Interviewer: The target is ribosome-binding factor A from Rickettsia rickettsii.

Target sequence: MKKLTKTHSHRQQKLASIINEALIEILRRGKMLDSRLFDCPLTITKVIVTTDLKIANCYFLPFNTKLTIDEIMDALNNSKNAIRNFITNKIHMKFSPDIRFHYDHGFDNAIKVAHLLKDL

Starting minibinder: SREFRRVLRAARRELRRLERKTKNKEIIEQAKELVGLLVTLFLNGTMPAKTAMAQIRAHMDWFAKQ

Predicted complex (target, then binder):
């Protein structure tokens, strides 16, 4: 049974998709980002936009990095304005959602276990 | 499915391209692990095929510069 056919849900999903693709692009090419991010490959696992379209919650996983989660968060926050500006230009809106980054705790243990099992 | 084959083909293609650009075995092994993670996220429904393929390409470009 379909319960979410409203235009707002479709707009949230469309905006989340655009933001997700923009994040992948800027994290790959971002010369204006905090330099710690150049050597820290991040995977964006999901982007969730609030119903009022004002906040985009972006979840990430680091891969094989010596940086702590706190250091990655600091680097992302230092880059927040550049990232938001890039996203705004990508979506052609007069204002953009606030971009908030979160470590994706849901996959932390799976990555660690898979890595350990591969070595055993 | 057609999407499964597309993601697996993209993963193999990008790893072969990386292997032609570098002989650093540690880089290649790390790239294989990351590709495995991305394919796993696609297979378990966390990440759609188009997003997984875009992230595979982005990360392989990064590994090629190492």
């Amino acid at each position: 049974m379909k319960k979410l056919t409203k235009t707002h849900s479709h707009r949230q999903q469309k905006l989340a998709s655009i933001i997700n693709e923009a994040l992948i692009e800027i994290l790959r090419r971002g010369k204006m980002l905090d330099s710690r991010l150049f050597d820290c490959p991040l995977t964006i696992t999901k982007v969730i936009v609030t119903t009022d379209l004002k906040i985009a919650n972006c979840y990430f996983l680091p891969f094989n990095t010596k940086l702590t989660i706190d250091e990655i968060m600091d680097a992302l926050n230092n880059s927040k304005n550049a990232i938001r500006n890039f996203i705004t230009n990508k979506i052609h809106m007069k204002f953009s959602p606030d971009i908030r980054f979160h470590y994706d705790h849901g996959f932390d243990n799976a990555i660690k276990v898979a890595h350990l099992l591969k070595d055993l | 499915s057609r999407e499964f084959r597309r993601v697996l083909r993209a993963a193999r293609r990008e790893l072969r391209r990386l292997e032609r650009k570098t002989k650093n075995k540690e880089i290649i092994e790390q790239a294989k692990e990351l590709v495995g993670l991305l394919v796993t996220l696609f297979l378990n429904g966390t990440m759609p095929a188009k997003t997984a393929m875009a992230q595979i390409r982005a990360h392989m470009d990064w590994f090629a510069k190492q």

Designer: All the structures and binding effects here come from computation, not measurement.

Interviewer: Does M to A at position 47 make the binder bind better?

Designer: No, it is predicted to bind worse. The binder's M47 sits in a loop and only grazes target T43, I44 and T45. With alanine, no reliable binding arrangement emerges, so the long side chain may matter more than its light contact suggests.

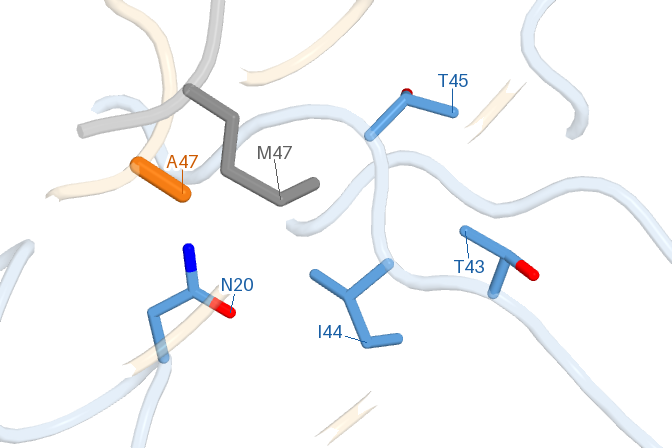
M to A at position 47 beside target T43, I44 and T45, with the old side chain gray, the new one orange and target residues blue. These views use one predicted model apiece and draw its polar contacts as dashes; the text goes by what most predictions agree on, which may be fewer bonds.

Interviewer: Do L to E at position 37 and L to F at position 38 improve recognition?

Designer: No, predicted recognition worsens. In the binder's second helix, L37 rests against target I111 and L38 against target T43. The variant's placement is uncertain. A charge on a greasy surface could be costly, as could a bulkier ring, and this round cannot separate them.

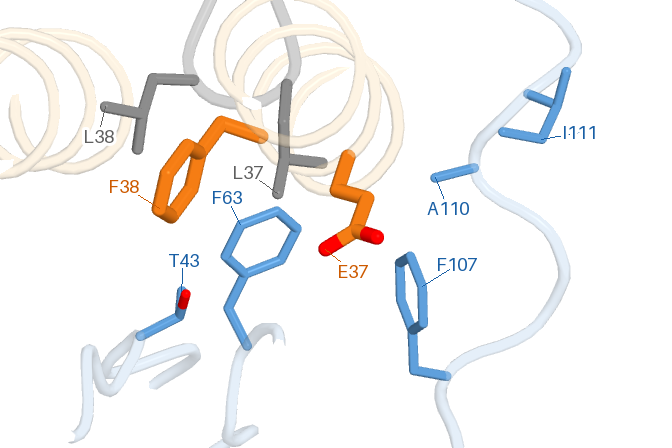
L to E at position 37 and L to F at position 38, near target T43, F107 and I111.

Interviewer: I'm thinking about Q to S at position 30 with A to D at position 58. Worth it?

Designer: Probably not; binding is predicted to fall. The binder's Q30 hydrogen-bonds to target N64, and its A58, in the third helix, lies against target R28. Serine may be too short, or aspartate may fit poorly despite the nearby positive charge, but there is no dependable model of this complex.

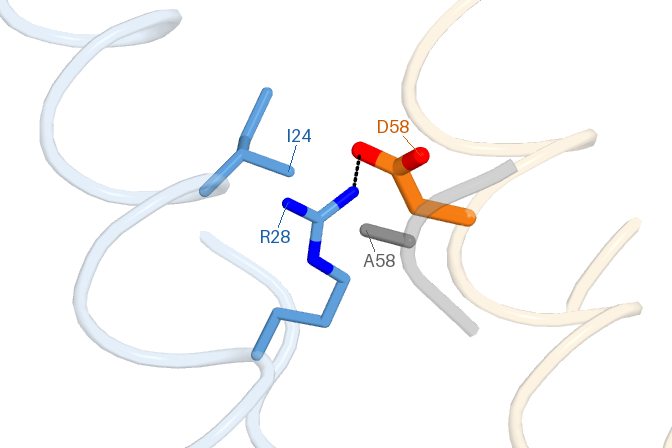
A to D at position 58, with target I24 and R28.

Interviewer: If we change K to D at position 65, do we lose affinity?

Designer: No, predicted affinity is kept. Neither residue, at the end of the third helix, makes a lasting target contact, which probably explains the indifference. The parent sequence stays as it is.

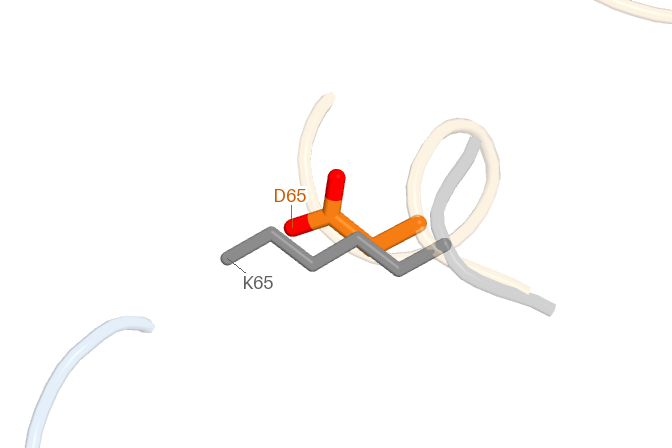
K to D at position 65, with no target residue close enough to draw.

Interviewer: How does L to M at position 34 compare with the parent sequence?

Designer: It matches it closely in predicted affinity. Methionine, another flexible hydrophobic residue, leans on target F63 from the second helix as leucine does. A salt bridge from binder E29 to target K118 disappears at no evident net cost. We keep leucine.

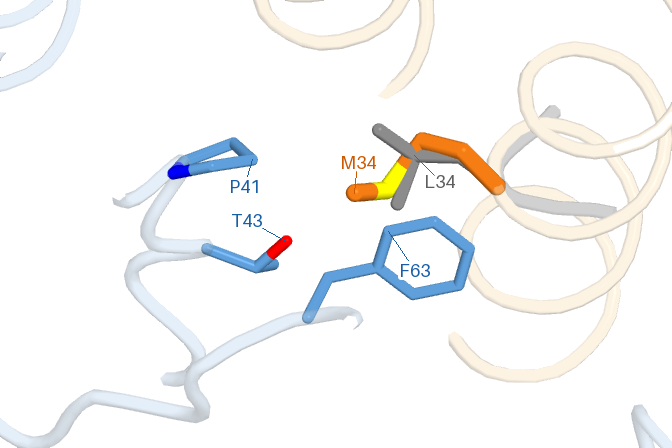
L to M at position 34, with target P41, T43 and F63.

Interviewer: Take E to Q at position 33, L to F at position 37 and Q to N at position 55. Stronger or weaker?

Designer: Much stronger, by prediction, and this becomes the parent sequence. The binder shifts on the target. Its F37 meets target L61, F63 and F107, where leucine met I111. Its Q33 keeps target F63 but leaves K118. In its third helix, N55 retains glutamine's contact with target I24 and hydrogen bond to the I44 backbone, and adds T43.

Elsewhere, binder L41 reaches target L61, binder M47 settles against T43, and binder H59 meets R28. The E29 salt bridge goes, as do hydrogen bonds from binder H59 to target T43 and binder W62 to the target F38 backbone. A ring in a hydrophobic, aromatic patch is a plausible benefit, but no single change can take the credit.

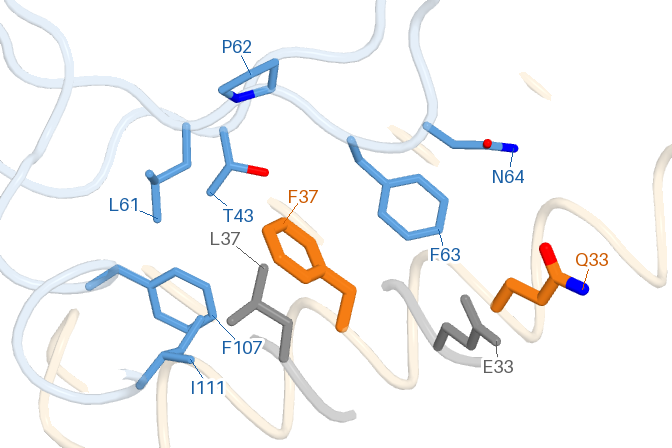
L to F at position 37 and E to Q at position 33, near target L61, F63 and F107.

Interviewer: Do T to I at position 46 and K to D at position 65 help binding?

Designer: Yes, predicted binding goes up, and both carry forward. In the binder's loop, T46 touches target T45, while the more hydrophobic I46 also covers G106 and F107. Binder T40 reaches that F107 too. Since the shift, binder K65 sits near target R29, and aspartate removes that pairing of like charges without forming a steady contact. Either change could contribute, because the earlier neutral result at 65 came before the shift.

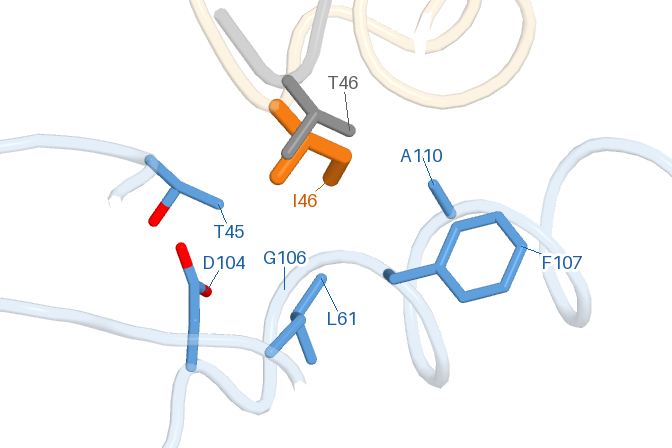
T to I at position 46, with target T45, G106 and F107.

Interviewer: Does A to L at position 58 improve recognition?

Designer: No, it worsens in the prediction. Alanine fits against target R28, whereas leucine reaches toward target E21 and I24, and binder H59 gains a hydrogen bond to R28. The new contacts don't explain the loss, though this spot may simply suit a small residue.

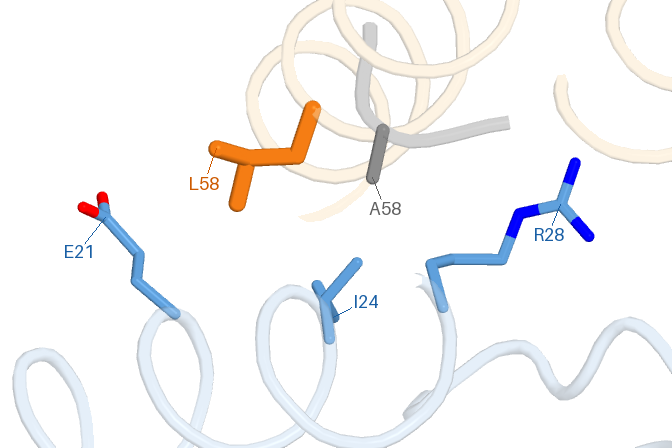
A to L at position 58, with target E21, I24 and R28.

Interviewer: What about L to F at position 34, K to M at position 50 and A to I at position 54? Worth making?

Designer: Probably not; a large fall in binding is predicted. The binder's F34 keeps target F63, and its I54 presses on target E21 and I24, where alanine only brushed I24. In the same helix, M50 gives up lysine's hydrogen bond to target S17 and salt bridge with E21. Binder W62 gains target P41, but binder Q33 and T40 lose their contacts. I suspect the missing lysine, though it isn't isolated.

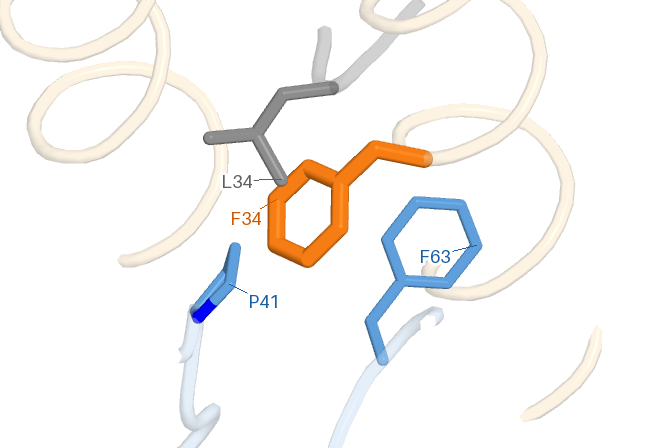
L to F at position 34, with target P41 and F63.

Interviewer: If we combine T to D at position 51 with A to L at position 58, do we lose affinity?

Designer: Yes, predicted affinity falls sharply, and the binder has no clear placement. In the parent sequence, T51 in the third helix hydrogen-bonds to target N20 and touches T45, while A58 meets target R28. Leucine alone costs less, so aspartate probably adds harm, perhaps by putting a charge in a close-fitting spot.

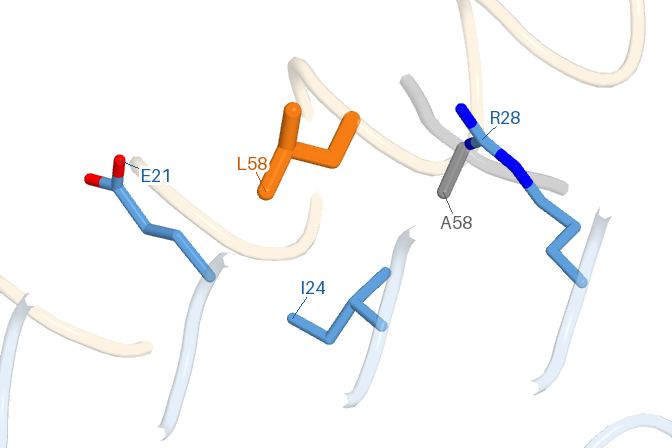
A to L at position 58, near target E21, I24 and R28.

Interviewer: How does N to Y at position 55 compare with the parent sequence?

Designer: It falls far short in predicted affinity. The binder's N55 nestles against target I24 and T43 while hydrogen-bonding to the I44 backbone. Tyrosine yields no trustworthy complex; its ring is probably too large to put a polar group in the same place.

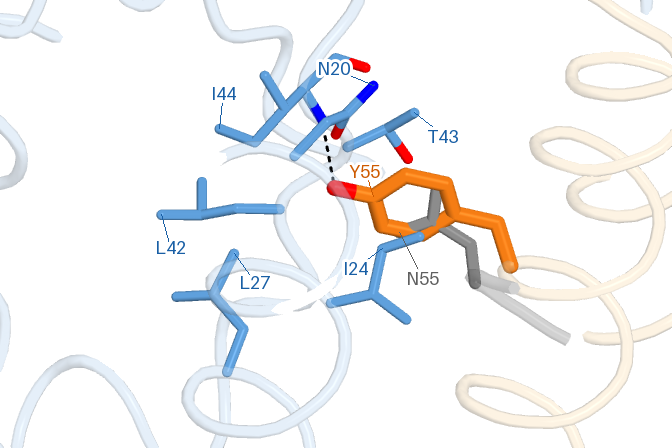
N to Y at position 55, with target I24, T43 and I44.

Interviewer: Is N to L at position 55 stronger or weaker?

Designer: Much weaker, as predicted, again without a settled arrangement. Leucine is closer to asparagine in size, but its side chain cannot hydrogen-bond to the target's I44 backbone. That suggests the polar group matters as well as the fit.

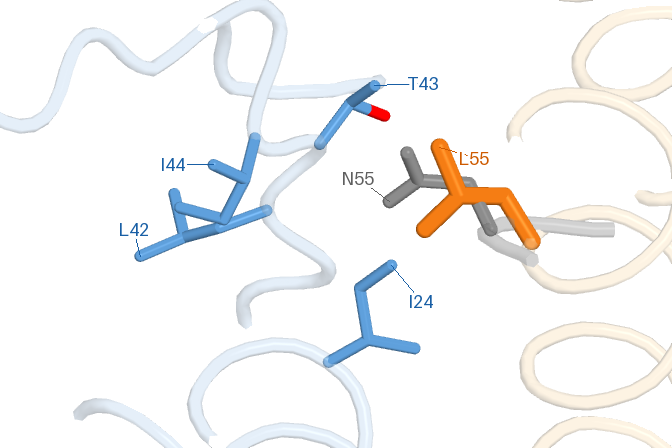
N to L at position 55, with target I24, L42, T43 and I44.

Interviewer: Does T to H at position 51 make it bind better?

Designer: No, it is expected to bind far worse. Histidine keeps the hydrogen bond to target N20 and lies against that residue, but loses T45. Binder T40, L41 and I46 also lose target F107, L61 and G106, respectively. The larger ring seems to disturb the neighboring hydrophobic contacts.

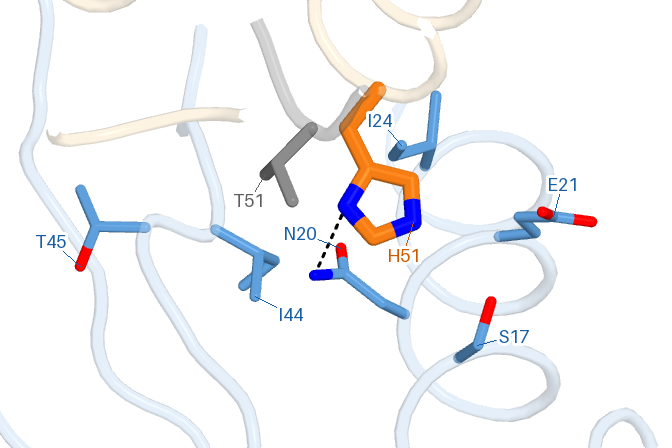
T to H at position 51, with target N20 and T45.

Interviewer: Does N to F at position 55 improve recognition?

Designer: No, predicted recognition is far worse, with no convincing placement. Phenylalanine is bulky and offers the target's I44 backbone no side-chain hydrogen bond. Like tyrosine and leucine, it lacks the amide this position appears to need.

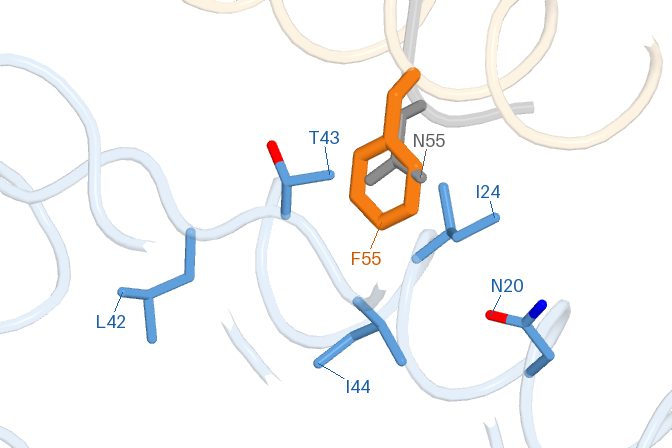
N to F at position 55, with target I24, T43 and I44.

Interviewer: Are M to H at position 47 and P to I at position 48 worth it?

Designer: Probably not; binding is predicted to drop steeply. In the binder's loop, M47 lies across target T43 and T45, and P48 just skims T45. The variant's contacts are too uncertain to read. Losing methionine's flexible packing or proline's hold on the loop shape could each be responsible.

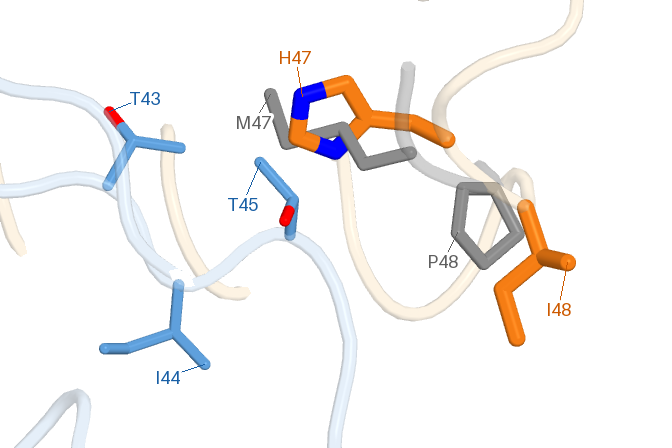
M to H at position 47 and P to I at position 48, with target T43, I44 and T45.

Interviewer: If we change L to Y at position 34, do we lose affinity?

Designer: No, we gain it in the prediction, and tyrosine joins the parent sequence. It keeps leucine's contact with target F63, adds P41 and hydrogen-bonds to T43. The binder's W62 gains target C40 and P41, and the binder's own F63 also meets P41. Neither methionine nor phenylalanine makes that hydrogen bond, so a ring with a hydroxyl seems to suit this partly polar spot, although phenylalanine only appears alongside other changes.

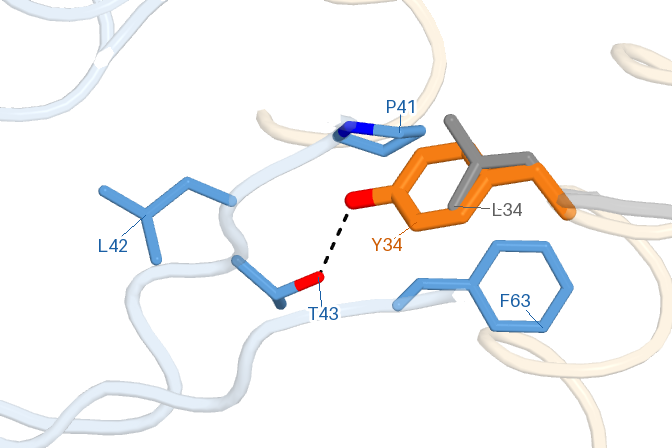
L to Y at position 34, with target P41, T43 and F63.

Interviewer: And how does L to I at position 41 compare?

Designer: It falls short of the parent sequence in predicted affinity. From the second helix, isoleucine still touches target L61 and F107. However, binder Y34 loses target P41, binder L38 loses T43, and binder W62 loses F38. Branching nearer the backbone may alter how the helix sits, so leucine stays.

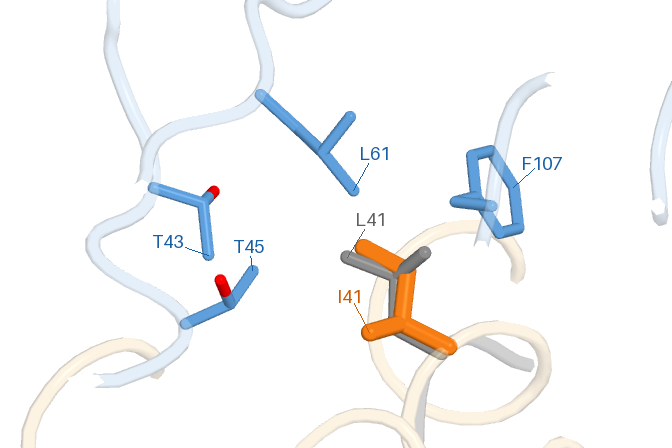
L to I at position 41, with target L61 and F107.

Interviewer: Which design comes out best overall?

Designer: The one carrying Q33, Y34, F37, I46, N55 and D65. It has a confidently modelled interface and is predicted to bind far better than the start.

Final sequence: SREFRRVLRAARRELRRLERKTKNKEIIEQAKQYVGFLVTLFLNGIMPAKTAMANIRAHMDWFADQ

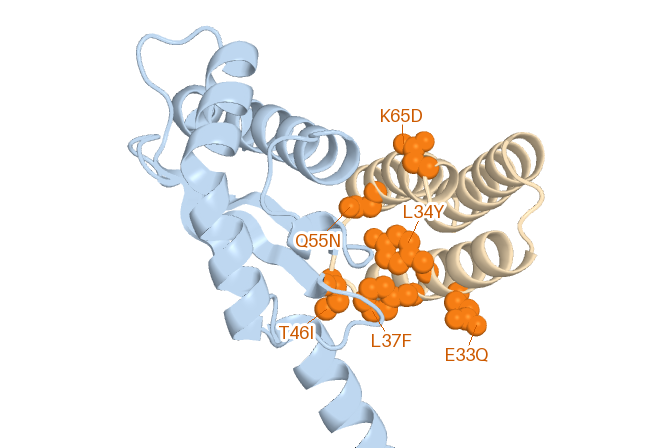
The whole final complex, with the target pale blue, the binder pale orange and side chains that differ from the start as orange spheres.

Interviewer: So what does this target want from a binder?

Designer: The predictions favor hydrophobic cover over target L61, F63 and F107, supplied by binder F37, L41 and I46, with binder L38 and M47 against target T43. They favor tyrosine at binder position 34, to pack and hydrogen-bond at once, and a compact amide at 55 for the target's I44 backbone.

The preferred design also keeps small residues at 51 and 58, and K50 facing target S17 and E21. Its H59 bonds to the target L42 backbone, D61 pairs with target R29, and W62 spreads over target R28 and F38 to P41, though those binder positions are never varied.

The predictions argue against rings or leucine at 55, histidine and probably aspartate at 51, leucine at 58, alanine at 47 and isoleucine at 41. Here a change can keep its own contacts and still cost its neighbors theirs.